# Design review: a minibinder against a Rotaria ubiquitin-like domain-containing protein

The target was a ubiquitin-like domain-containing protein from Rotaria, or possibly one domain of it.

Target sequence: MVIVNELIQLIIRTTNNKYADFSIEISASLTVYDLKQKITLNHPNKPNPQNQHLIYLGKLLIDKNILNEIFNKVK

Starting binder sequence: MSKRYKIKVLLHEEDGDDYSYIIKKTKKGEEYAIVFRVENNEISYFDEEGEPVTLPIEEGIKKIIEFLKKIEEEQ

The two are predicted to dock like this:
């Protein structure tokens, strides 16, 4: 078992024209759903996770997937 | 570099966003999303790195179709 203390810094780019990009720092051991919850807390619009579509490299991110698993595949 | 690694994630909100989206599901169950908007005979979308692109509608549609075909071929 590896306890990941590694924090990753994400730039969240909203397609909504009213809001600029913002940064989220989050543990790589957490899930996409956890990321959506953190986005809710940090975004002025407070979007509920079920209303969030997160897209990375063209792919829709799936709530149950671990962030390290997704971003560790960056080429 | 490690915690300053810039990973861009696109956020599309279901409610209140000016952009439309299309989801393409692969045979393996992966879901790819294209977020786009058409106005004034132009198409605006976000590329794989999350950067906004605006092109004449014919050219932009061609680029999107090429992307969708690439996904099908790679499976």
């Amino acid at each position: 078992m590896v306890i990941v203390n590694e924090l990753i810094q994400l730039i969240i780019r909203t397609t909504n024209n009213k809001y600029a990009d913002f940064s989220i720092e989050i543990s790589a051991s957490l899930t996409v759903y956890d990321l959506k919850q953190k986005i809710t807390l940090n975004h002025p619009n407070k979007p509920n996770p079920q209303n969030q579509h997160l897209i990375y490299l063209g792919k829709l991110l799936i709530d149950k997937n671990i962030l390290n698993e997704i971003f560790n595949k960056v080429k | 570099m490690s915690k300053r690694y810039k990973i861009k994630v696109l956020l599309h909100e279901e409610d209140g966003d000016d952009y439309s989206y299309i989801i393409k599901k692969t045979k393996k169950g992966e879901e790819y999303a294209i977020v786009f908007r058409v106005e004034n005979n132009e198409i605006s979308y976000f590329d794989e790195e999350g950067e906004p692109v605006t092109l004449p509608i014919e050219e932009g549609i061609k680029k999107i179709i090429e992307f969708l075909k690439k996904i099908e071929e790679e499976q």

All structures and effects were computed, not measured, with each outcome drawn from a comparison of predicted interfaces.

## 1. His12→Glu, Tyr21→Ser and Ile23→Pro

His12→Glu, Tyr21→Ser and Ile23→Pro, when placed in the starting binder, shifted predicted binding very unfavorably. Binder His12, on the first strand, had packed against target His53 and hydrogen-bonded to its side chain, whereas glutamate kept only the backbone pairing. On the binder's second strand, Ser21 lost the tyrosine's packing on that same histidine, and Pro23 lost a faint contact with target Leu60. Uncovering target His53 probably contributed, although no mutation was isolated.

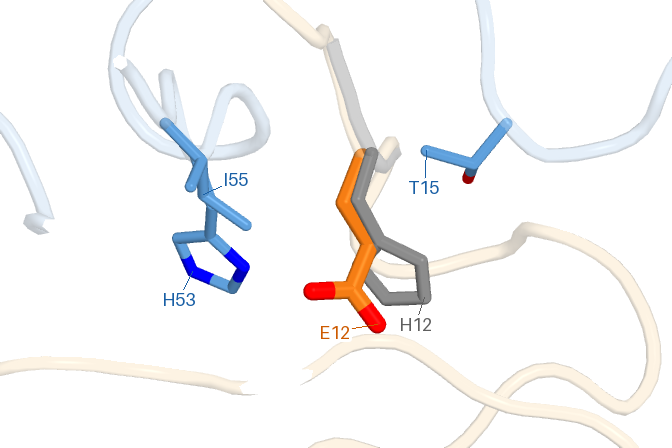
His12→Glu, with the old side chain in gray, the new one in orange, and target Thr15, His53 and Ile55 in blue. In every panel, a dashed line is a polar contact in that particular model; the description keeps to bonds found in a majority of the models.

## 2. Lys8→Ala

One would expect the Lys8→Ala variant, compared with the starting binder, to bind the target more weakly. Binder Lys8, on the first strand, had rested on target Ile11 near the like charge of target Arg13. Removing the charge might have relieved repulsion, but the pose moved, and Ala8 formed the backbone bonds to those residues previously made by binder Val9. This suggested that lysine helped set the strand's register, meaning which residues line up across the paired strands.

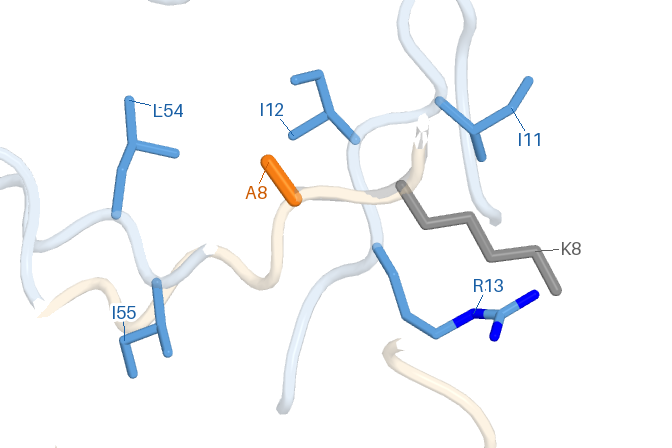
Lys8→Ala with target Ile11, Ile12, Arg13, Leu54 and Ile55.

## 3. Ile7→Pro, His12→Phe and Tyr21→Leu

Predicted affinity following Ile7→Pro, His12→Phe and Tyr21→Leu turned out lower. Binder Ile7 had sat against target Leu10, Tyr56 and Phe71, but in the altered pose Pro7 met only target Ile11. Binder Leu21 still reached target His53, while Phe12 left it for the site around target Ile12 and Leu54 that binder Leu11 had occupied. Burial of the phenyl ring may have drawn the strand out of register, though the mutations could not be separated.

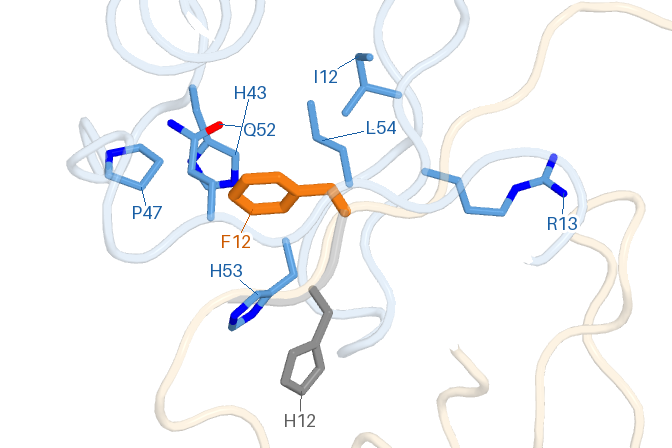
His12→Phe with target residues including Ile12, His43, Pro47, His53 and Leu54.

## 4. Leu11→Glu, Ala33→Gly and Glu51→Arg

The computed verdict on Leu11→Glu, Ala33→Gly and Glu51→Arg was greatly reduced binding. Binder Leu11 had nestled among target Ile12, Thr14, Gln52 and Leu54, binder Ala33 had touched target Ile55, and binder Glu51 had formed a salt bridge with target Arg13. The variant could not be placed reliably, so its contacts were unknown. A charge in a largely nonpolar site, lost packing and repulsion between arginines were all plausible costs.

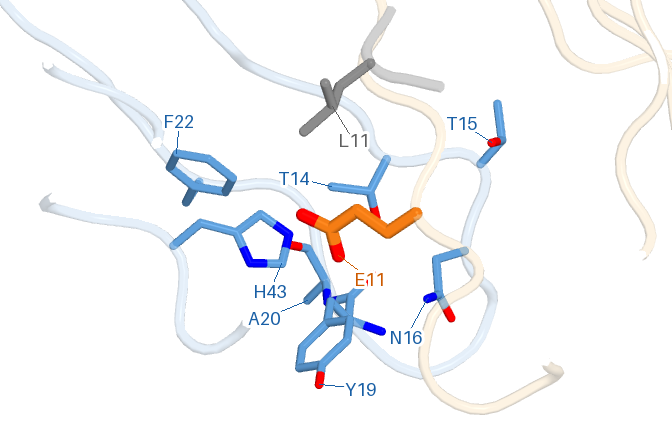
Leu11→Glu laid onto the earlier design's pose, with target residues including Thr14, Thr15, Phe22 and His43.

## 5. Glu31→Pro

Glu31→Pro, when placed in the starting binder, shifted predicted binding favorably. This third-strand position kept its backbone bond and packing with target Leu60, and the proline ring also reached target Ile62. A rigid, nonpolar residue probably suited these two aliphatic side chains better than glutamate had. Elsewhere, binder Lys6 gained contact with target Ile11. This design became the current lead.

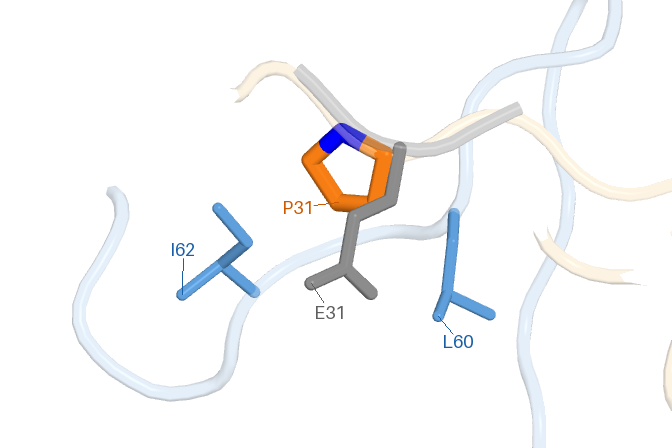
Glu31→Pro with target Leu60 and Ile62.

## 6. Leu10→Val, His12→Thr and Gly50→Trp

One would expect the variant with Leu10→Val, His12→Thr and Gly50→Trp to bind far more weakly than the current lead. Binder Leu10 had packed against target Arg13, Thr15 and Ile55, and valine lost that packing. The backbone partner of binder position 10 moved from target Ile55 to His53, and that of position 12 from target His53 to Asn51. Binder Trp50 added packing on target Ile11, Ile12 and Arg13, which apparently did not offset the slipped strand.

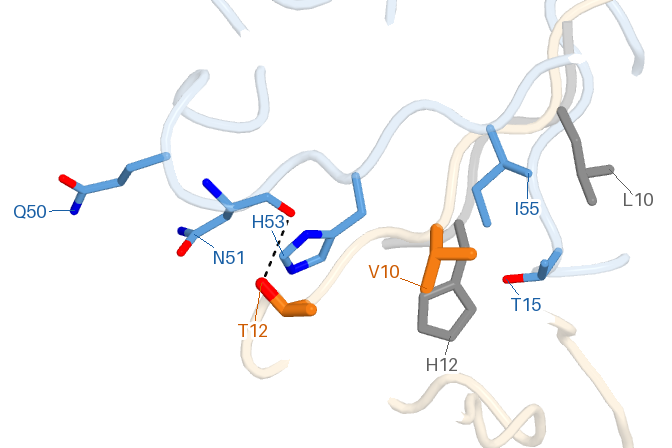
Leu10→Val and His12→Thr, with the old binder laid onto the new pose, near target Thr15, Asn51, His53 and Ile55.

## 7. Lys8→Leu

Modelled affinity following Lys8→Leu turned out much lower. The lysine had lain against target Ile11 and Arg13, but in a shifted pose leucine joined target Leu10, Leu54, Tyr56 and Phe71. Binder Ile7 and Val9 lost contacts with that cluster. The new hydrophobic side chain seemed to compete with its neighbors for their site.

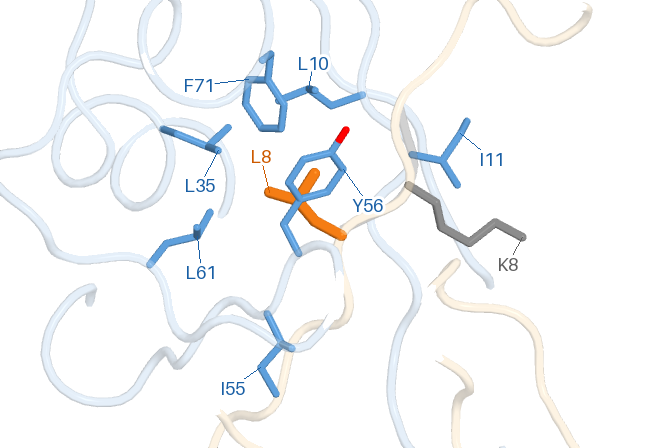
Lys8→Leu with target residues including Leu10, Ile11, Tyr56 and Phe71.

## 8. Glu13→Asp

The verdict on Glu13→Asp was essentially unchanged predicted binding. At the end of the binder's first strand, the shorter acid lost a hydrogen bond to target His43 but kept one to target Asn45, along with packing on target Pro47. Either acid therefore appeared adequate, and the current lead kept Glu13.

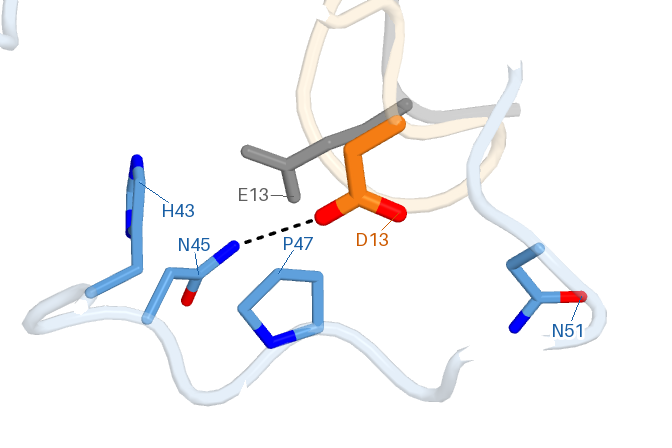
Glu13→Asp with target His43, Asn45, Pro47 and Asn51.

## 9. Gly16→Asp

Gly16→Asp, when placed in the current lead, left predicted binding about where it was. This binder loop position only grazed target Asn16 with either residue, so the added carboxylate presumably had little to engage. The mutation was not carried forward.

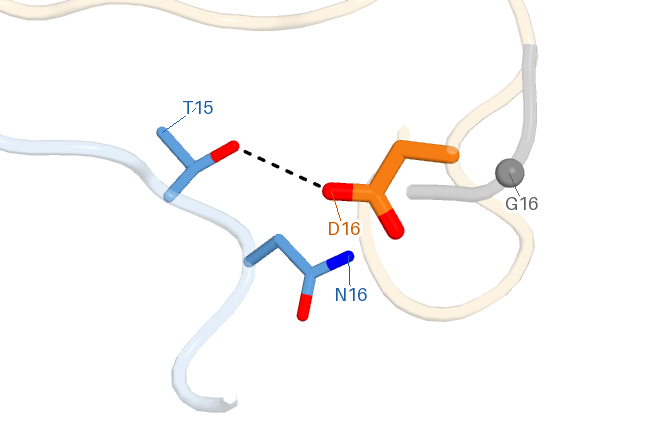
Gly16→Asp with target Thr15 and Asn16.

## 10. Lys6→Leu, Glu48→Lys and Gly50→Ala

One would expect the variant with Lys6→Leu, Glu48→Lys and Gly50→Ala to bind more tightly than the current lead. Each position kept its partner: binder loop residues 6 and 48 lay against target Ile11 and Leu57 respectively, and the backbone of binder residue 50 bonded to target Arg13. Leucine may have matched the nonpolar isoleucine better than lysine had, but the contacts did not clearly explain the gain. All three mutations passed into the new lead.

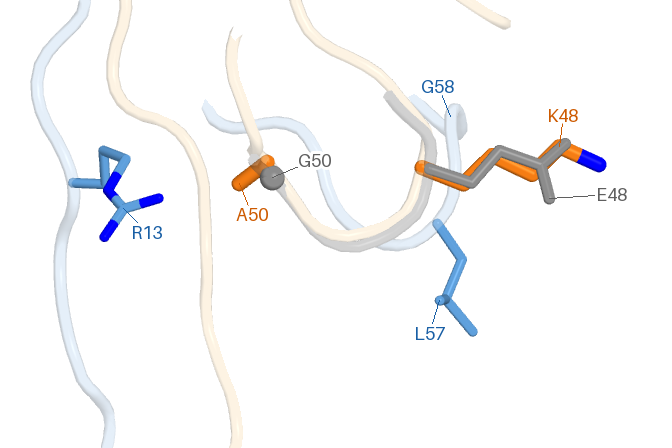
Glu48→Lys and Gly50→Ala with target Arg13, Leu57 and Gly58.

## 11. Ser2→Asn

Computed affinity following Ser2→Asn turned out far lower. Ser2, near the binder's amino terminus, had only brushed target Glu6, and asparagine found no lasting partner. Farther away, binder Glu14 and Asp17 lost packing on target Asn51 and Thr15 respectively. These small changes did not account for so large a drop.

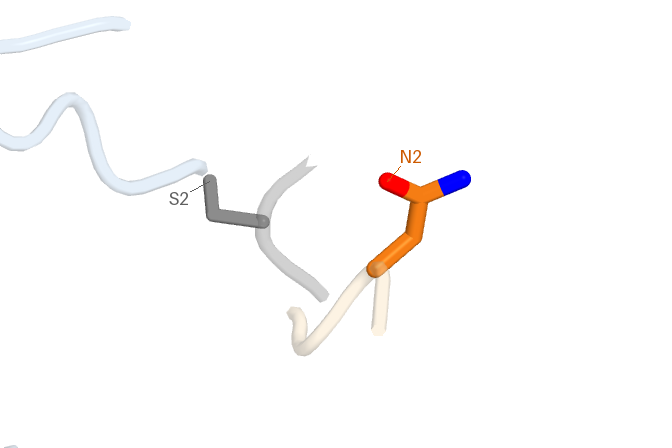
Ser2→Asn, with the old binder laid onto the new pose and no target residue near enough to draw.

## 12. Ile7→Pro, Phe46→Tyr and Lys48→Glu

The modelled verdict on Ile7→Pro, Phe46→Tyr and Lys48→Glu was roughly unchanged binding. Binder Pro7 preserved the isoleucine's contacts with target Leu10, Tyr56 and Phe71, so proline could fit here, unlike in design 3. Binder Tyr46 kept target Thr15 and added target Arg13, while binder Glu48 met target Leu57 as lysine had. Opposing effects could have cancelled, and none of the mutations was adopted.

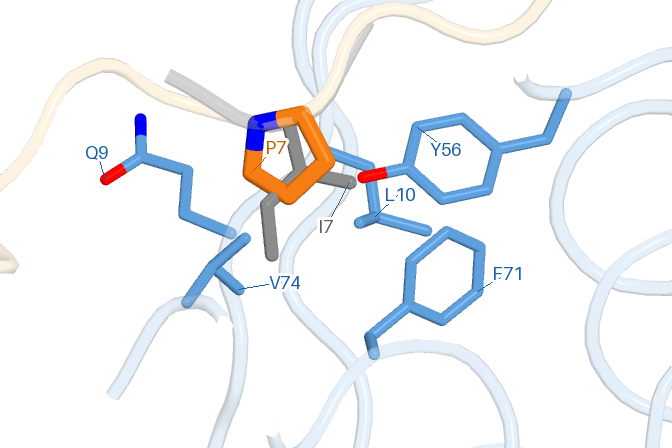
Ile7→Pro with target Gln9, Leu10, Tyr56, Phe71 and Val74.

## 13. His12→Tyr

His12→Tyr, when placed in the current lead, shifted predicted binding unfavorably. Tyrosine retained backbone pairing and packing with target His53, but lost the side-chain hydrogen bond to it and the contact with target Thr15. Because this mutation stood alone, it suggested that histidine's size and hydrogen bonding mattered beyond its aromatic character.

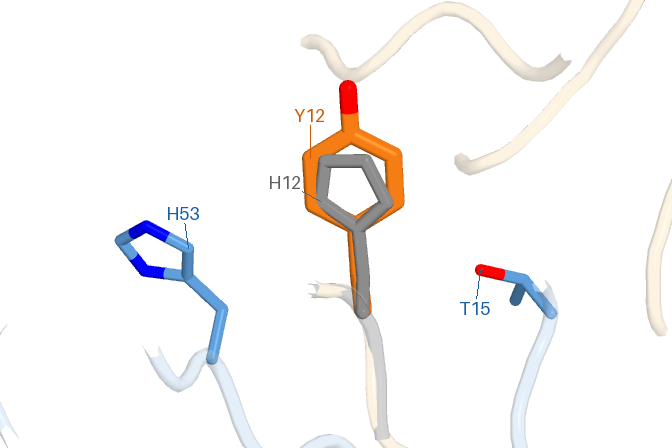
His12→Tyr with target Thr15 and His53.

## 14. Lys8→Glu, Glu13→Leu and Val35→Leu

One would expect the variant with Lys8→Glu, Glu13→Leu and Val35→Leu to bind much more weakly than the current lead. Binder Glu8 might have attracted target Arg13, but no dependable arrangement of the complex emerged. Binder Leu13 could not supply the acid's hydrogen bond to target Asn45, and binder Val35 had only skimmed target Thr15 and Ile55. The loss could not be assigned to any one mutation.

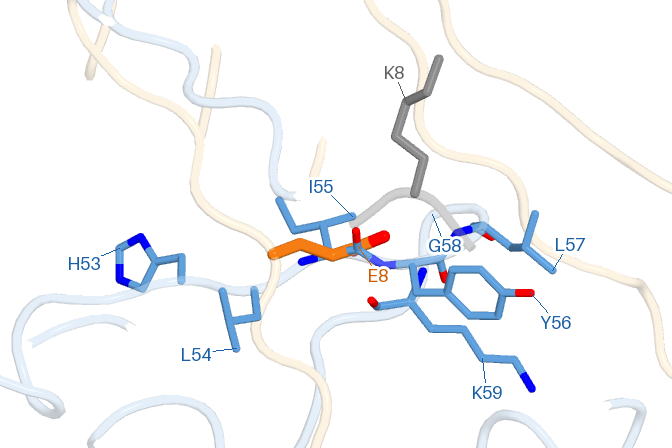
Lys8→Glu laid onto the earlier design's pose, with target residues His53 through Lys59.

## 15. Lys8→Gly

Predicted affinity following Lys8→Gly turned out sharply lower. The lysine's packing on target Ile11 disappeared, the pose moved, and the glycine backbone paired with target Ile55, normally the partner of binder Leu10. Binder Val9 lost its hold on target Ile11 and Phe71. As with alanine and leucine, a change of register was the likely cause.

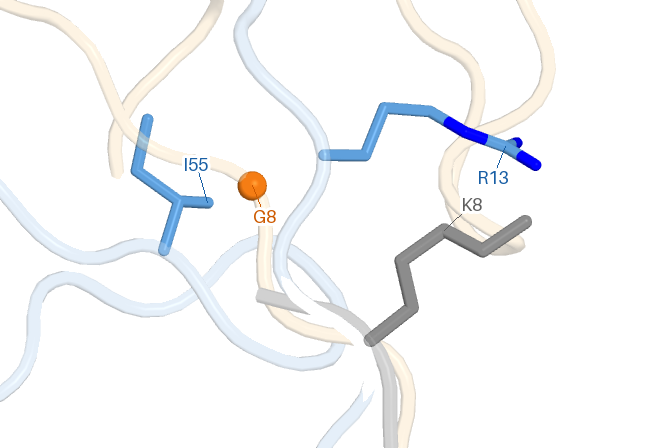
Lys8→Gly, with the old binder laid onto the new pose, beside target Arg13 and Ile55.

## 16. Leu10→Ile, His12→Thr and Ala50→Tyr

The verdict on Leu10→Ile, His12→Thr and Ala50→Tyr was a large reduction in predicted binding. Binder Ile10 stayed on target Ile55 but lost the leucine's packing on target Arg13 and Thr15. The side chain of binder Thr12 hydrogen-bonded to target Thr15 instead of His53, and binder Tyr50 reached target Tyr56 and Leu57. As in design 6, new aromatic contacts seemed unable to compensate for changes along the first strand, though no mutation was tested alone.

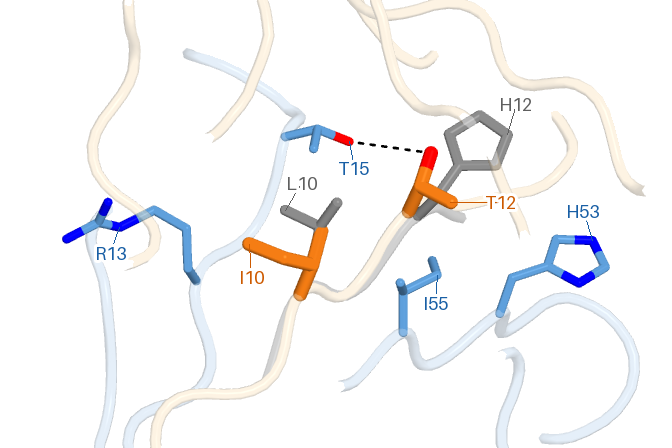
Leu10→Ile and His12→Thr with target Arg13, Thr15, His53 and Ile55.

## The final lead and what the target wants

Design 10 was the best overall. It carried Lys6→Leu, Glu31→Pro, Glu48→Lys and Gly50→Ala, had a confidently modelled interface, and was predicted to bind far better than the starting binder.

Final binder sequence: MSKRYLIKVLLHEEDGDDYSYIIKKTKKGEPYAIVFRVENNEISYFDKEAEPVTLPIEEGIKKIIEFLKKIEEEQ

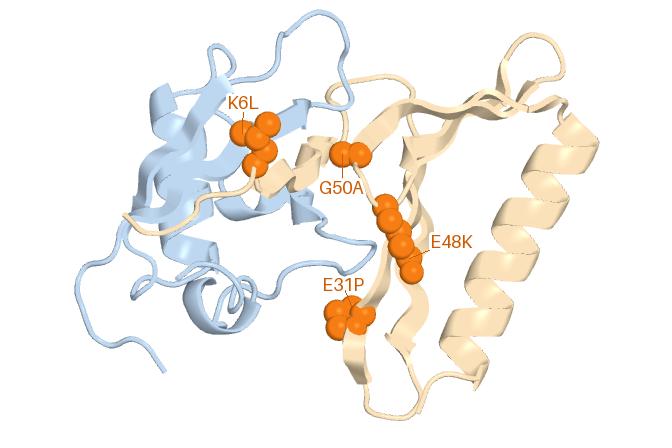
The whole final complex, with the target in pale blue, the binder in pale orange, and side chains that differ from the start as orange spheres.

The predictions favored a binder whose first strand paired with two target strands, along Ile11 to Thr15 and His53 to Ile55. Nonpolar residues at binder positions 7, 9 and 11 covered target Leu10, Ile12, Leu54, Tyr56 and Phe71. Between them, the preferred binder residues were lysine at 8, despite the nearby positive charge, histidine at 12, and leucine at 10, although the last was only varied in combination. Either acid served at binder position 13.

Beyond that strand, the predictions favored binder Pro31 against target Leu60 and Ile62, and binder Leu6, Lys48 and Ala50 as a group. The best design also kept binder Tyr21 on target His53, and salt bridges from binder Glu30 and Glu51 to target Lys59 and Arg13 respectively.

The predictions argued against replacing binder Lys8, His12 or, for unclear reasons, Ser2. A charge at binder position 11 and a large aromatic at 50 appeared only in poor combinations and remained suspect. Above all, every design that moved the first strand out of register was predicted to bind more weakly, even when the mutated residue gained contacts of its own.